The surface this antibody Fv covers is a patch of strands and neighbouring loops on a cupin domain-containing protein from Thalassospira. All structures and changes in binding described here are computed, and none has been measured.

Target sequence: MEKPTENHPDHGKPVVDVHDGVKLLDSGVNFVGEQVSYPPGKAKIKSMLATMAPGQKTGWHKHGVPTYGYILEGQITVDYGDAGKTTYHAGEGVLEAMDYWHEGVNDGDVPARVVVVFMGAEGAENVIYKPDAPSD

Starting design: VH: EVQLVQSGAEVKKPGESLKISCKGSGYTFTDYEIGWVRQMPGKGLEWMGDIFPKNGYTYYSEKFKVQVTISADKSISTAYLQWSSLKASDTAMYYCARKTRYSSGWLDYWGQGTLVTVSS VL: DIVMTQTPLSLSVTPGQPASISCRSSQSLVNFVGRNALHWYLQKPGQSPQLLIYEASKRFEGVPDRFSGSGSGTDFTLKISRVEAEDVGVYYCMQGFTLALTFGQGTKVEIK

In silico complex, binder last:
Amino acid sequence: MEKPTENHPDHGKPVVDVHDGVKLLDSGVNFVGEQVSYPPGKAKIKSMLATMAPGQKTGWHKHGVPTYGYILEGQITVDYGDAGKTTYHAGEGVLEAMDYWHEGVNDGDVPARVVVVFMGAEGAENVIYKPDAPSD
Amino acid sequence: EVQLVQSGAEVKKPGESLKISCKGSGYTFTDYEIGWVRQMPGKGLEWMGDIFPKNGYTYYSEKFKVQVTISADKSISTAYLQWSSLKASDTAMYYCARKTRYSSGWLDYWGQGTLVTVSS
Amino acid sequence: DIVMTQTPLSLSVTPGQPASISCRSSQSLVNFVGRNALHWYLQKPGQSPQLLIYEASKRFEGVPDRFSGSGSGTDFTLKISRVEAEDVGVYYCMQGFTLALTFGQGTKVEIK
Repeated sequence: MEKPTENHPDHGKPVVDVHDGVKLLDSGVNFVGEQVSYPPGKAKIKSMLATMAPGQKTGWHKHGVPTYGYILEGQITVDYGDAGKTTYHAGEGVLEAMDYWHEGVNDGDVPARVVVVFMGAEGAENVIYKPDAPSD
Repeated sequence: EVQLVQSGAEVKKPGESLKISCKGSGYTFTDYEIGWVRQMPGKGLEWMGDIFPKNGYTYYSEKFKVQVTISADKSISTAYLQWSSLKASDTAMYYCARKTRYSSGWLDYWGQGTLVTVSS
Repeated sequence: DIVMTQTPLSLSVTPGQPASISCRSSQSLVNFVGRNALHWYLQKPGQSPQLLIYEASKRFEGVPDRFSGSGSGTDFTLKISRVEAEDVGVYYCMQGFTLALTFGQGTKVEIK
């Protein structure tokens, strides 16, 4: 268990009001009602800062591992097909779909920036691209 | 059929203003970004910036952001590249290109180019 | 900005022979959906650039199957299995990983 962070670098960010935490995600169940599951094996976490210009889309995909997204700026609308569609705005956390094909679209007016965290394992596929997905 | 048709060649003197155009057809113009690309004589391709015509949001290369203005008129499906005061070093071919809607960011269809010559 | 480096910068090829062009990026181009944001263009003499290959390996509509792309991450290759006279021109790689797009320097392909 990691000790409280006196010796952990804060990456240069200012200290914010520490009594005022904001819950971003506390669930194993995502928007479509799917219970996600960790893959077996040795952990391998990958995180990325993604940027999507206005009008851009991800293409249809799903995740082989639990995947967390945090919207830093802008918005992303996620289409889960028959399971529905919803929009996530800046300040929101997203538990992404594992067994549902989905597509993210920046239908907002400015670039969207998203921290994506793949909570995976060695050998697990973080992203599975839908075969025969339509092109523009 | 997707087409991008650019305005004709321009011969200008240093200090003059210029606005060149790129008209898109064969697709929903407001659904795609348009990028501008410069090619100086005998040189490679340089991306200058993009515009999203639906709302006019622009994103510029750091090199070009104080040198040009990118705009669009969505009512006539047209994007523009504009200089307030041309320099001889602005002599180049300028292309517009449509950017894919996918986040991998490829340029799929290109205009025919507009040659801009700036000389005394 | 991501720097794109092409090699060679010039290539003379006998008609009917293969050609290979390398493109290296200064950082990985694998985006958050697992695709390589690396694309290849051809600019024939006197013409606009045209898209050949997108996402490292996918041929754009109408592009002959003698063109193929491969690679992932930082190292990519465009191959022409049998060069034809109409393939003469300058080939560019381009990254679309960031909002600021960048091209390689270009590789001029000529027939000898």

Numbering is sequential along each chain and follows no antibody scheme. Binder residues carry VH or VL, and all others belong to the target. At the start, CDR-H2 lies over target P54, G55, D109 and P111, while CDR-H3 pairs its backbone with that of K57. CDR-L1 and CDR-L3 cover the strand from M48 to M52, along with nearby residues such as T58 and Y129. Each trial is made on the running best, initially the starting design, and compared with it.

Does VL N31F increase binding to the target, decrease it or leave it unchanged?

Result: A large decrease is predicted. VL N31, in CDR-L1, only grazes target M48, yet with phenylalanine there the complex cannot be modelled with confidence. So small a contact does not explain the loss. The ring may be too bulky, or the asparagine may help shape its loop.

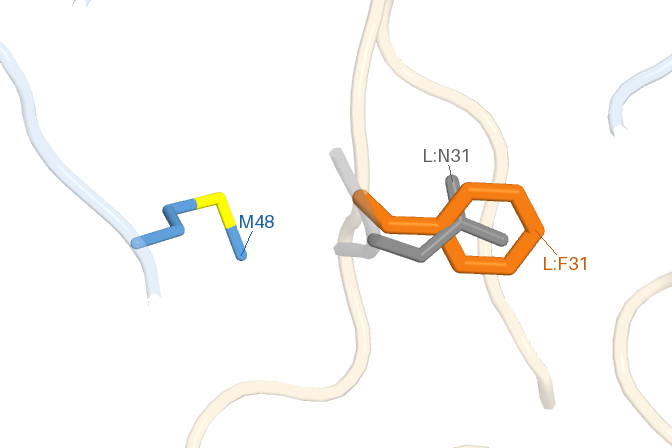
VL N31F is laid onto the earlier design's pose near target M48, with the old side chain gray, the new one orange and the target blue. Throughout, dashed lines are the polar contacts of just the one model drawn; the text goes by what most predictions agree on, which may be fewer bonds.

How would VL R35S change the interaction with the target?

Result: It is expected to weaken it greatly. VL R35, also in CDR-L1, rests against target Y129, and the serine variant finds no reliable placement. Serine is probably too short to reach that ring. The starting design remains the running best.

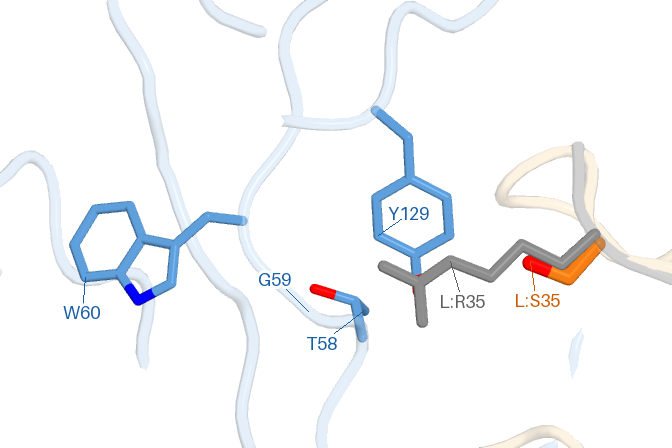
VL R35S is shown with target T58, G59, W60 and Y129.

Is VH S103I positive, negative or null for affinity?

Result: Positive, by prediction. This CDR-H3 position keeps its backbone hydrogen bond to target K57, and isoleucine adds packing against M52 and Q56. The added nonpolar contact seems to outweigh the loss of a hydrogen bond from VH Y102 to the P134 backbone. VH S103I is carried forward.

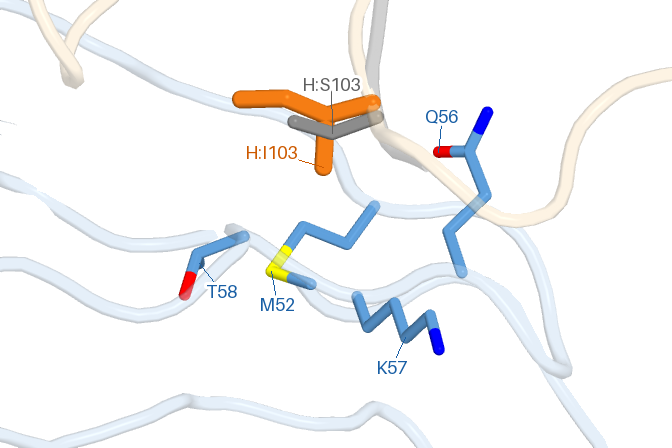
VH S103I is shown with target M52, Q56, K57 and T58.

With VH Y57F, is binding increased, decreased or unchanged?

Result: About unchanged, as computed. The CDR-H2 tyrosine lies against target P54, V110 and P111. Phenylalanine keeps both prolines but gives up V110, and VL L99 loses touch with P111. The hydroxyl appears dispensable, though the running best retains tyrosine.

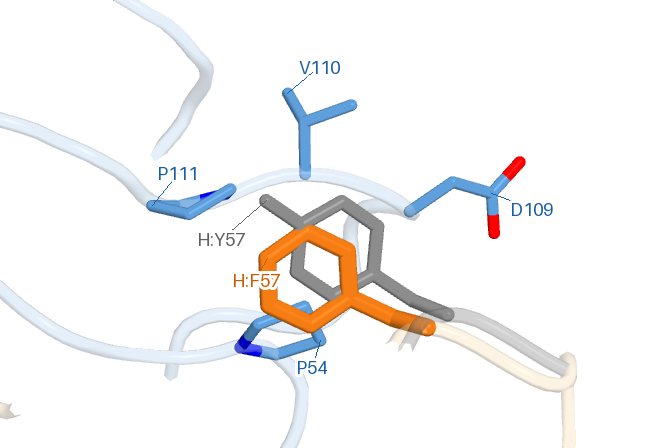
VH Y57F is shown with target P54, D109, V110 and P111.

What would VH Y102W/VL V33P do to the interaction?

Result: The pair is predicted to weaken it. Tryptophan in CDR-H3 still meets target K57 and G59, and proline in CDR-L1 still meets T58. Their neighbours change, however: VL F32 trades M52 for H63, and VH I103 loses Q56. The loops may have shifted, but neither substitution can be blamed alone.

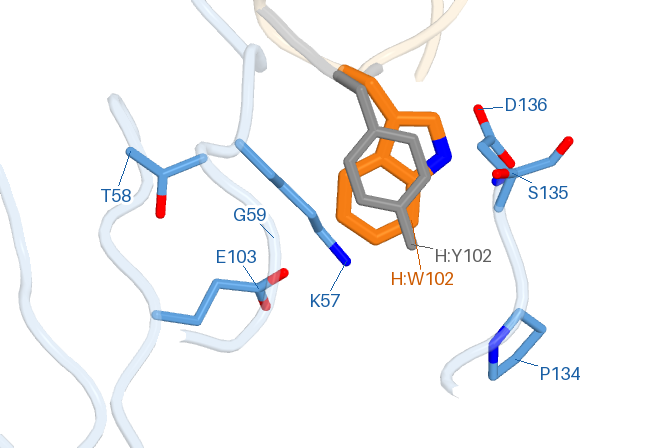
VH Y102W is shown with target K57, G59, E103 and P134 to D136.

Does VH Y32R rate as positive, negative or null for affinity?

Result: Most likely null, according to the prediction. VH Y32, in CDR-H1, has no lasting target contact in the running best. Arginine forms a salt bridge with D136, and VH Y102 regains its hydrogen bond to the P134 backbone. Both involve the end of the target chain, which may be too mobile to reward them. The substitution is not kept.

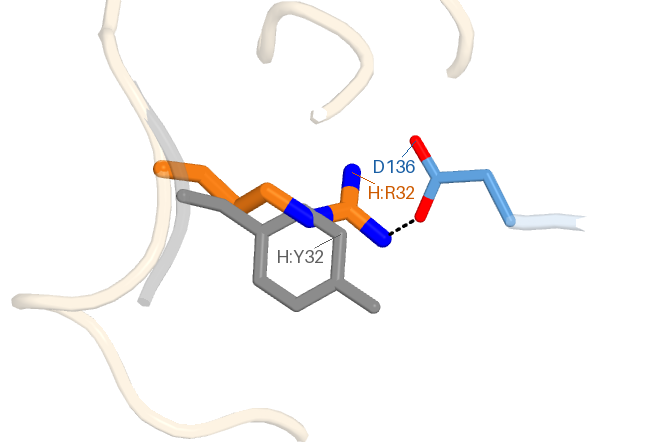
VH Y32R is shown with target D136.

Does VH R101G raise binding, lower it or leave it as it is?

Result: Predicted binding falls sharply. VH R101, in CDR-H3, lies against target K57 despite their like charges and forms hydrogen bonds to the backbones of G55 and K57. With glycine, no dependable binding arrangement emerges. Glycine removes the side chain and frees the backbone, which probably loosens the stretch that pairs with K57.

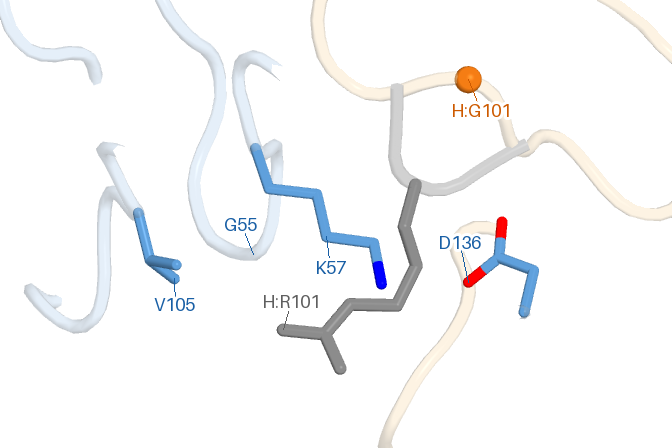
VH R101G is laid onto the earlier design's pose beside target G55, K57, V105 and D136.

How would VL N31K affect the interaction?

Result: It would weaken it severely, as modelled. The asparagine's faint contact with target M48 gives way to a complex whose geometry is uncertain. A long, charged side chain fares as poorly as the aromatic one, suggesting limited room or a structural role for asparagine.

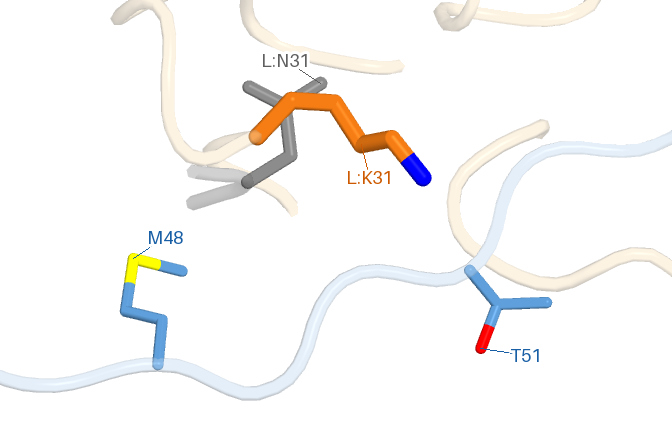
VL N31K is shown with target M48 and T51.

For affinity, is VL N31M positive, negative or null?

Result: Negative in the prediction, though less drastically so. Methionine brushes target M48 just as asparagine does, but the adjacent VL F32 leaves M52 and picks up F118. All three replacements are larger than asparagine and lack its amide, so each may disturb how CDR-L1 sits. VL N31 stays.

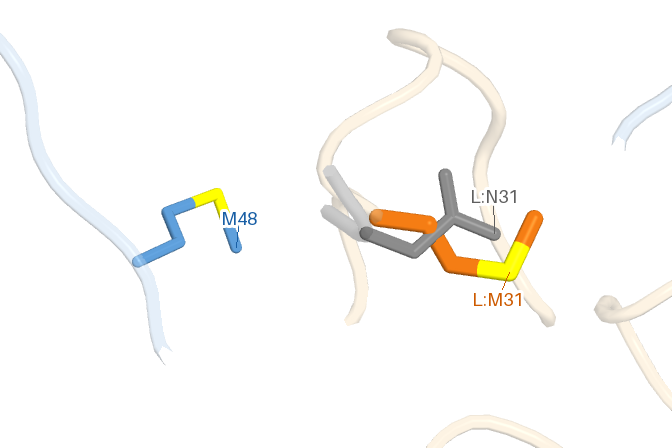
VL N31M is shown with target M48.

Is binding increased, decreased or unchanged by VL L99Y?

Result: Decreased, as computed. The CDR-L3 leucine fits against target T51, A53 and P111, whereas tyrosine holds no consistent contact. A new contact between VH Y59 and P111 does not make up the difference. This spot seems to suit a compact aliphatic side chain better than a long, rigid aromatic one.

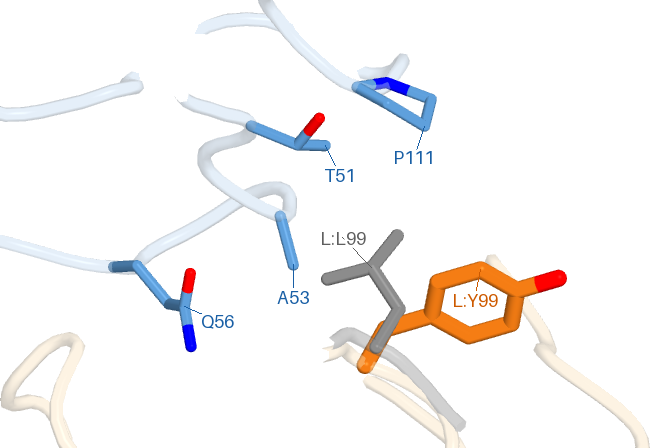
VL L99Y is shown with target T51, A53, Q56 and P111.

How would the interaction respond to VH Y57M?

Result: It is predicted to become much weaker. Methionine keeps target V110 but loses P54 and P111, although VH Y59 now reaches the latter. Phenylalanine holds both prolines at no clear cost, so the ring is probably what matters. Aromatic faces commonly stack well against proline.

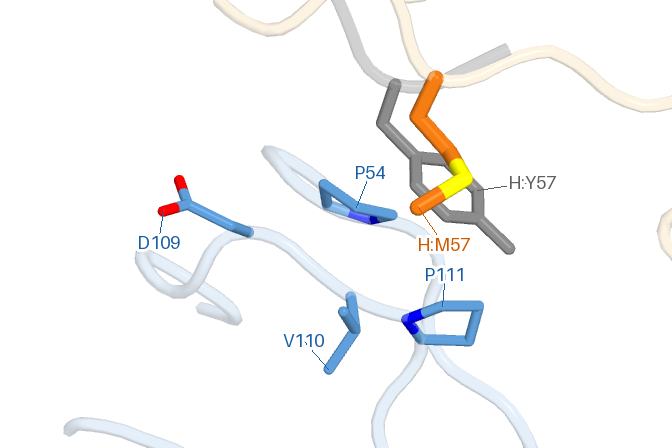
VH Y57M is shown with target P54, D109, V110 and P111.

Is VH R101P/VL G34E positive, negative or null for affinity?

Result: Positive, as modelled. Proline keeps the packing and backbone hydrogen bond with target K57, giving up the bond to G55 but removing a positive charge beside the lysine. Unlike glycine, it may also hold the loop firm. In CDR-L1, VL G34 hardly reaches V127, while glutamate forms a salt bridge with K46 and lies against N126 and V127. Elsewhere, VH N55 loses its bond to the D109 backbone and VL L99 loses P111. Either substitution could account for the gain, and both are carried forward.

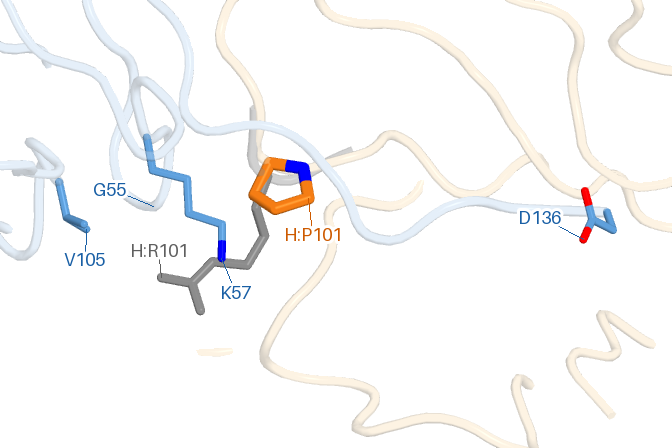
VH R101P is shown with target G55, K57, V105 and D136.

Does VH E33Y increase binding, decrease it or leave it unchanged?

Result: An increase is predicted. The CDR-H1 glutamate only skims target A53 and P54, whereas tyrosine forms a hydrogen bond to the P54 backbone. Its hydroxyl can donate to a carbonyl, as a charged glutamate cannot, which plausibly explains the gain even though VL F32 loses V116. VH E33Y joins the running best.

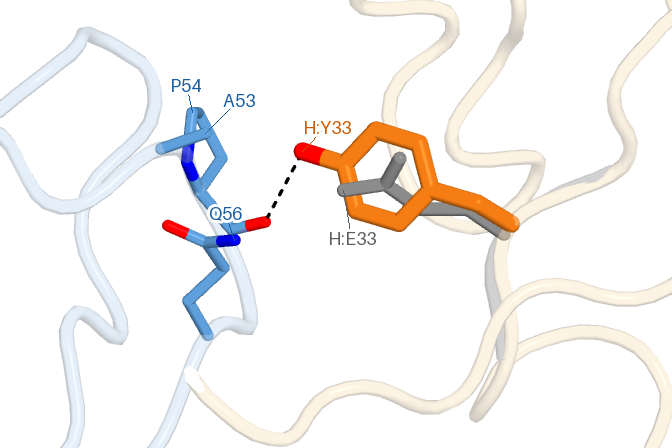
VH E33Y is shown with target A53, P54 and Q56.

How would VL R35Q change the interaction?

Result: It likely would not change it, by prediction. Glutamine rests against target Y129 as arginine does. Set beside the serine trial, made on an earlier design, this suggests that reach matters more here than charge. The running best keeps arginine.

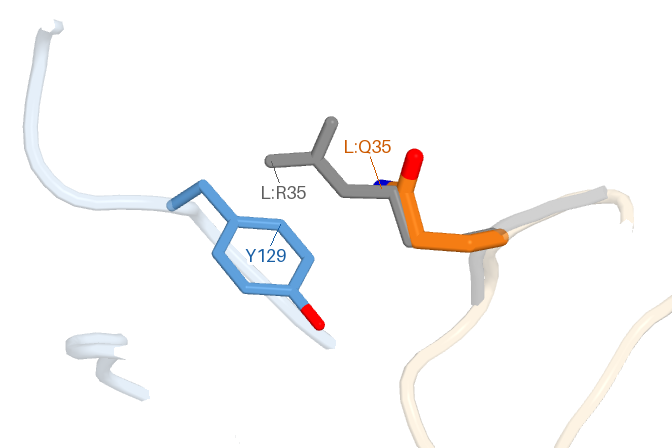
VL R35Q is shown with target Y129.

Does VH F52Q/VL E34L count as positive, negative or null for affinity?

Result: Negative, as computed. VH F52, in CDR-H2, covers target P54 and G55, while glutamine scarcely meets P54. Leucine at VL 34 contacts K46, F118 and V127 but gives up N126 and the salt bridge. VH Y33 gains Q56, and VL F97 loses M48. The cost may come from the missing ring, the missing charge or both.

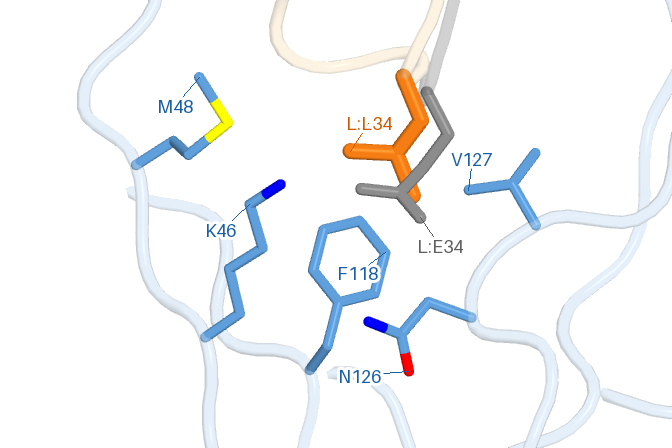
VL E34L is shown with target K46, M48, F118, N126 and V127.

With VH I103Y/VL R35Y, does binding rise, fall or stay the same?

Result: Predicted binding falls. Tyrosine at VH 103 keeps target M52, Q56 and the backbone bond to K57. It stops packing against K57 but meets T51 and bonds to its backbone. Tyrosine at VL 35 stays on Y129, while VL V33 loses that residue and VL F32 regains V116. These contacts do not readily explain the decline, and the two substitutions cannot be separated.

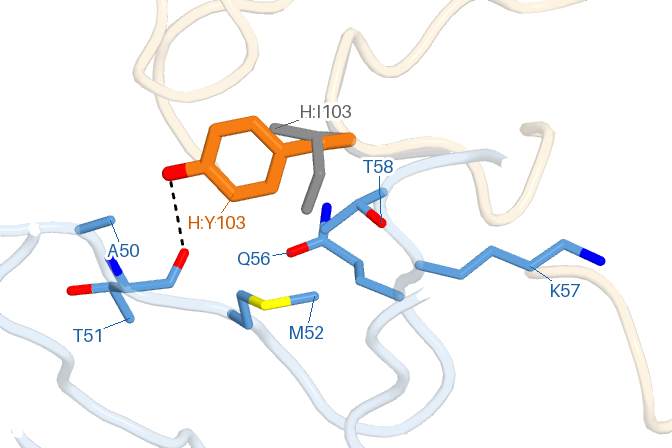
VH I103Y is shown with target A50 to M52 and Q56 to T58.

What would VH Y32F/VH N55H do to the interaction?

Result: Little or no change is expected. VH Y32 makes only glancing contact with target D136, and phenylalanine settles on nothing. In CDR-H2, histidine leans on D109 where asparagine forms a hydrogen bond. Both positions seem tolerant, although opposing effects could cancel. Neither substitution is kept.

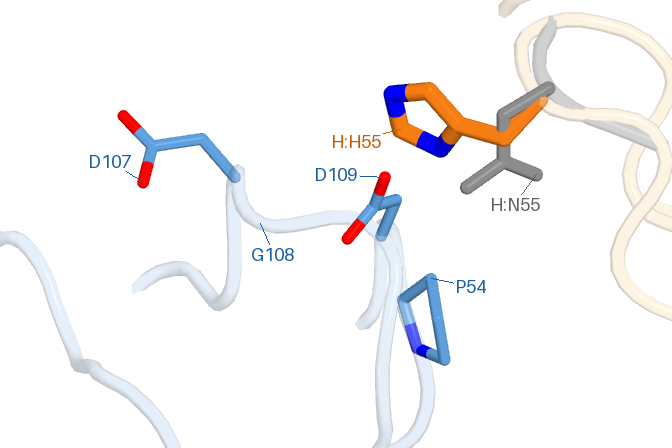
VH N55H is shown with target P54, D107, G108 and D109.

Which design ranks best overall?

It is the one carrying VH E33Y/VH R101P/VH S103I/VL G34E. Its predicted binding is far better than that of the starting design, and its interface is modelled with confidence.

Final design: VH: EVQLVQSGAEVKKPGESLKISCKGSGYTFTDYYIGWVRQMPGKGLEWMGDIFPKNGYTYYSEKFKVQVTISADKSISTAYLQWSSLKASDTAMYYCARKTPYISGWLDYWGQGTLVTVSS VL: DIVMTQTPLSLSVTPGQPASISCRSSQSLVNFVERNALHWYLQKPGQSPQLLIYEASKRFEGVPDRFSGSGSGTDFTLKISRVEAEDVGVYYCMQGFTLALTFGQGTKVEIK

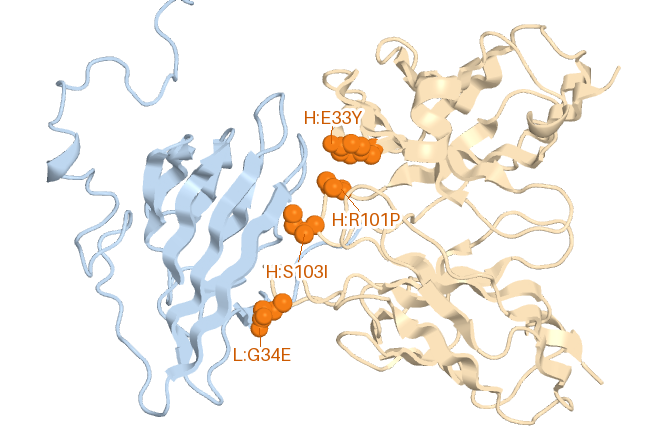
The whole final complex is shown with the target pale blue, the binder pale orange and the side chains that differ from the start as orange spheres.

What does this target want from a binder?

On the VH side, the predictions favor a CDR-H3 that pairs its backbone with target K57, with VH I103 against M52 and Q56 and VH Y102 over K57 and G59. Proline at VH 101 is favored together with glutamate at VL 34, which faces K46. Around target P54 and P111, they favor aromatic rings: tyrosine or phenylalanine at VH 57, a hydrogen-bonding tyrosine at VH 33 and probably phenylalanine at VH 52.

On the VL side, they favor nonpolar cover from VL F32, VL V33 and VL F97 across target M48, A50, M52 and T58, leucine at VL 99 beside A53, and a side chain at VL 35 long enough to reach Y129, such as arginine or glutamine.

The predictions argue against larger residues at VL 31, serine at VL 35, tyrosine at VL 99, glycine at VH 101 and methionine in place of the ring at VH 57. Added contacts are not enough on their own, since a salt bridge to the target's terminal D136 brings no clear predicted gain.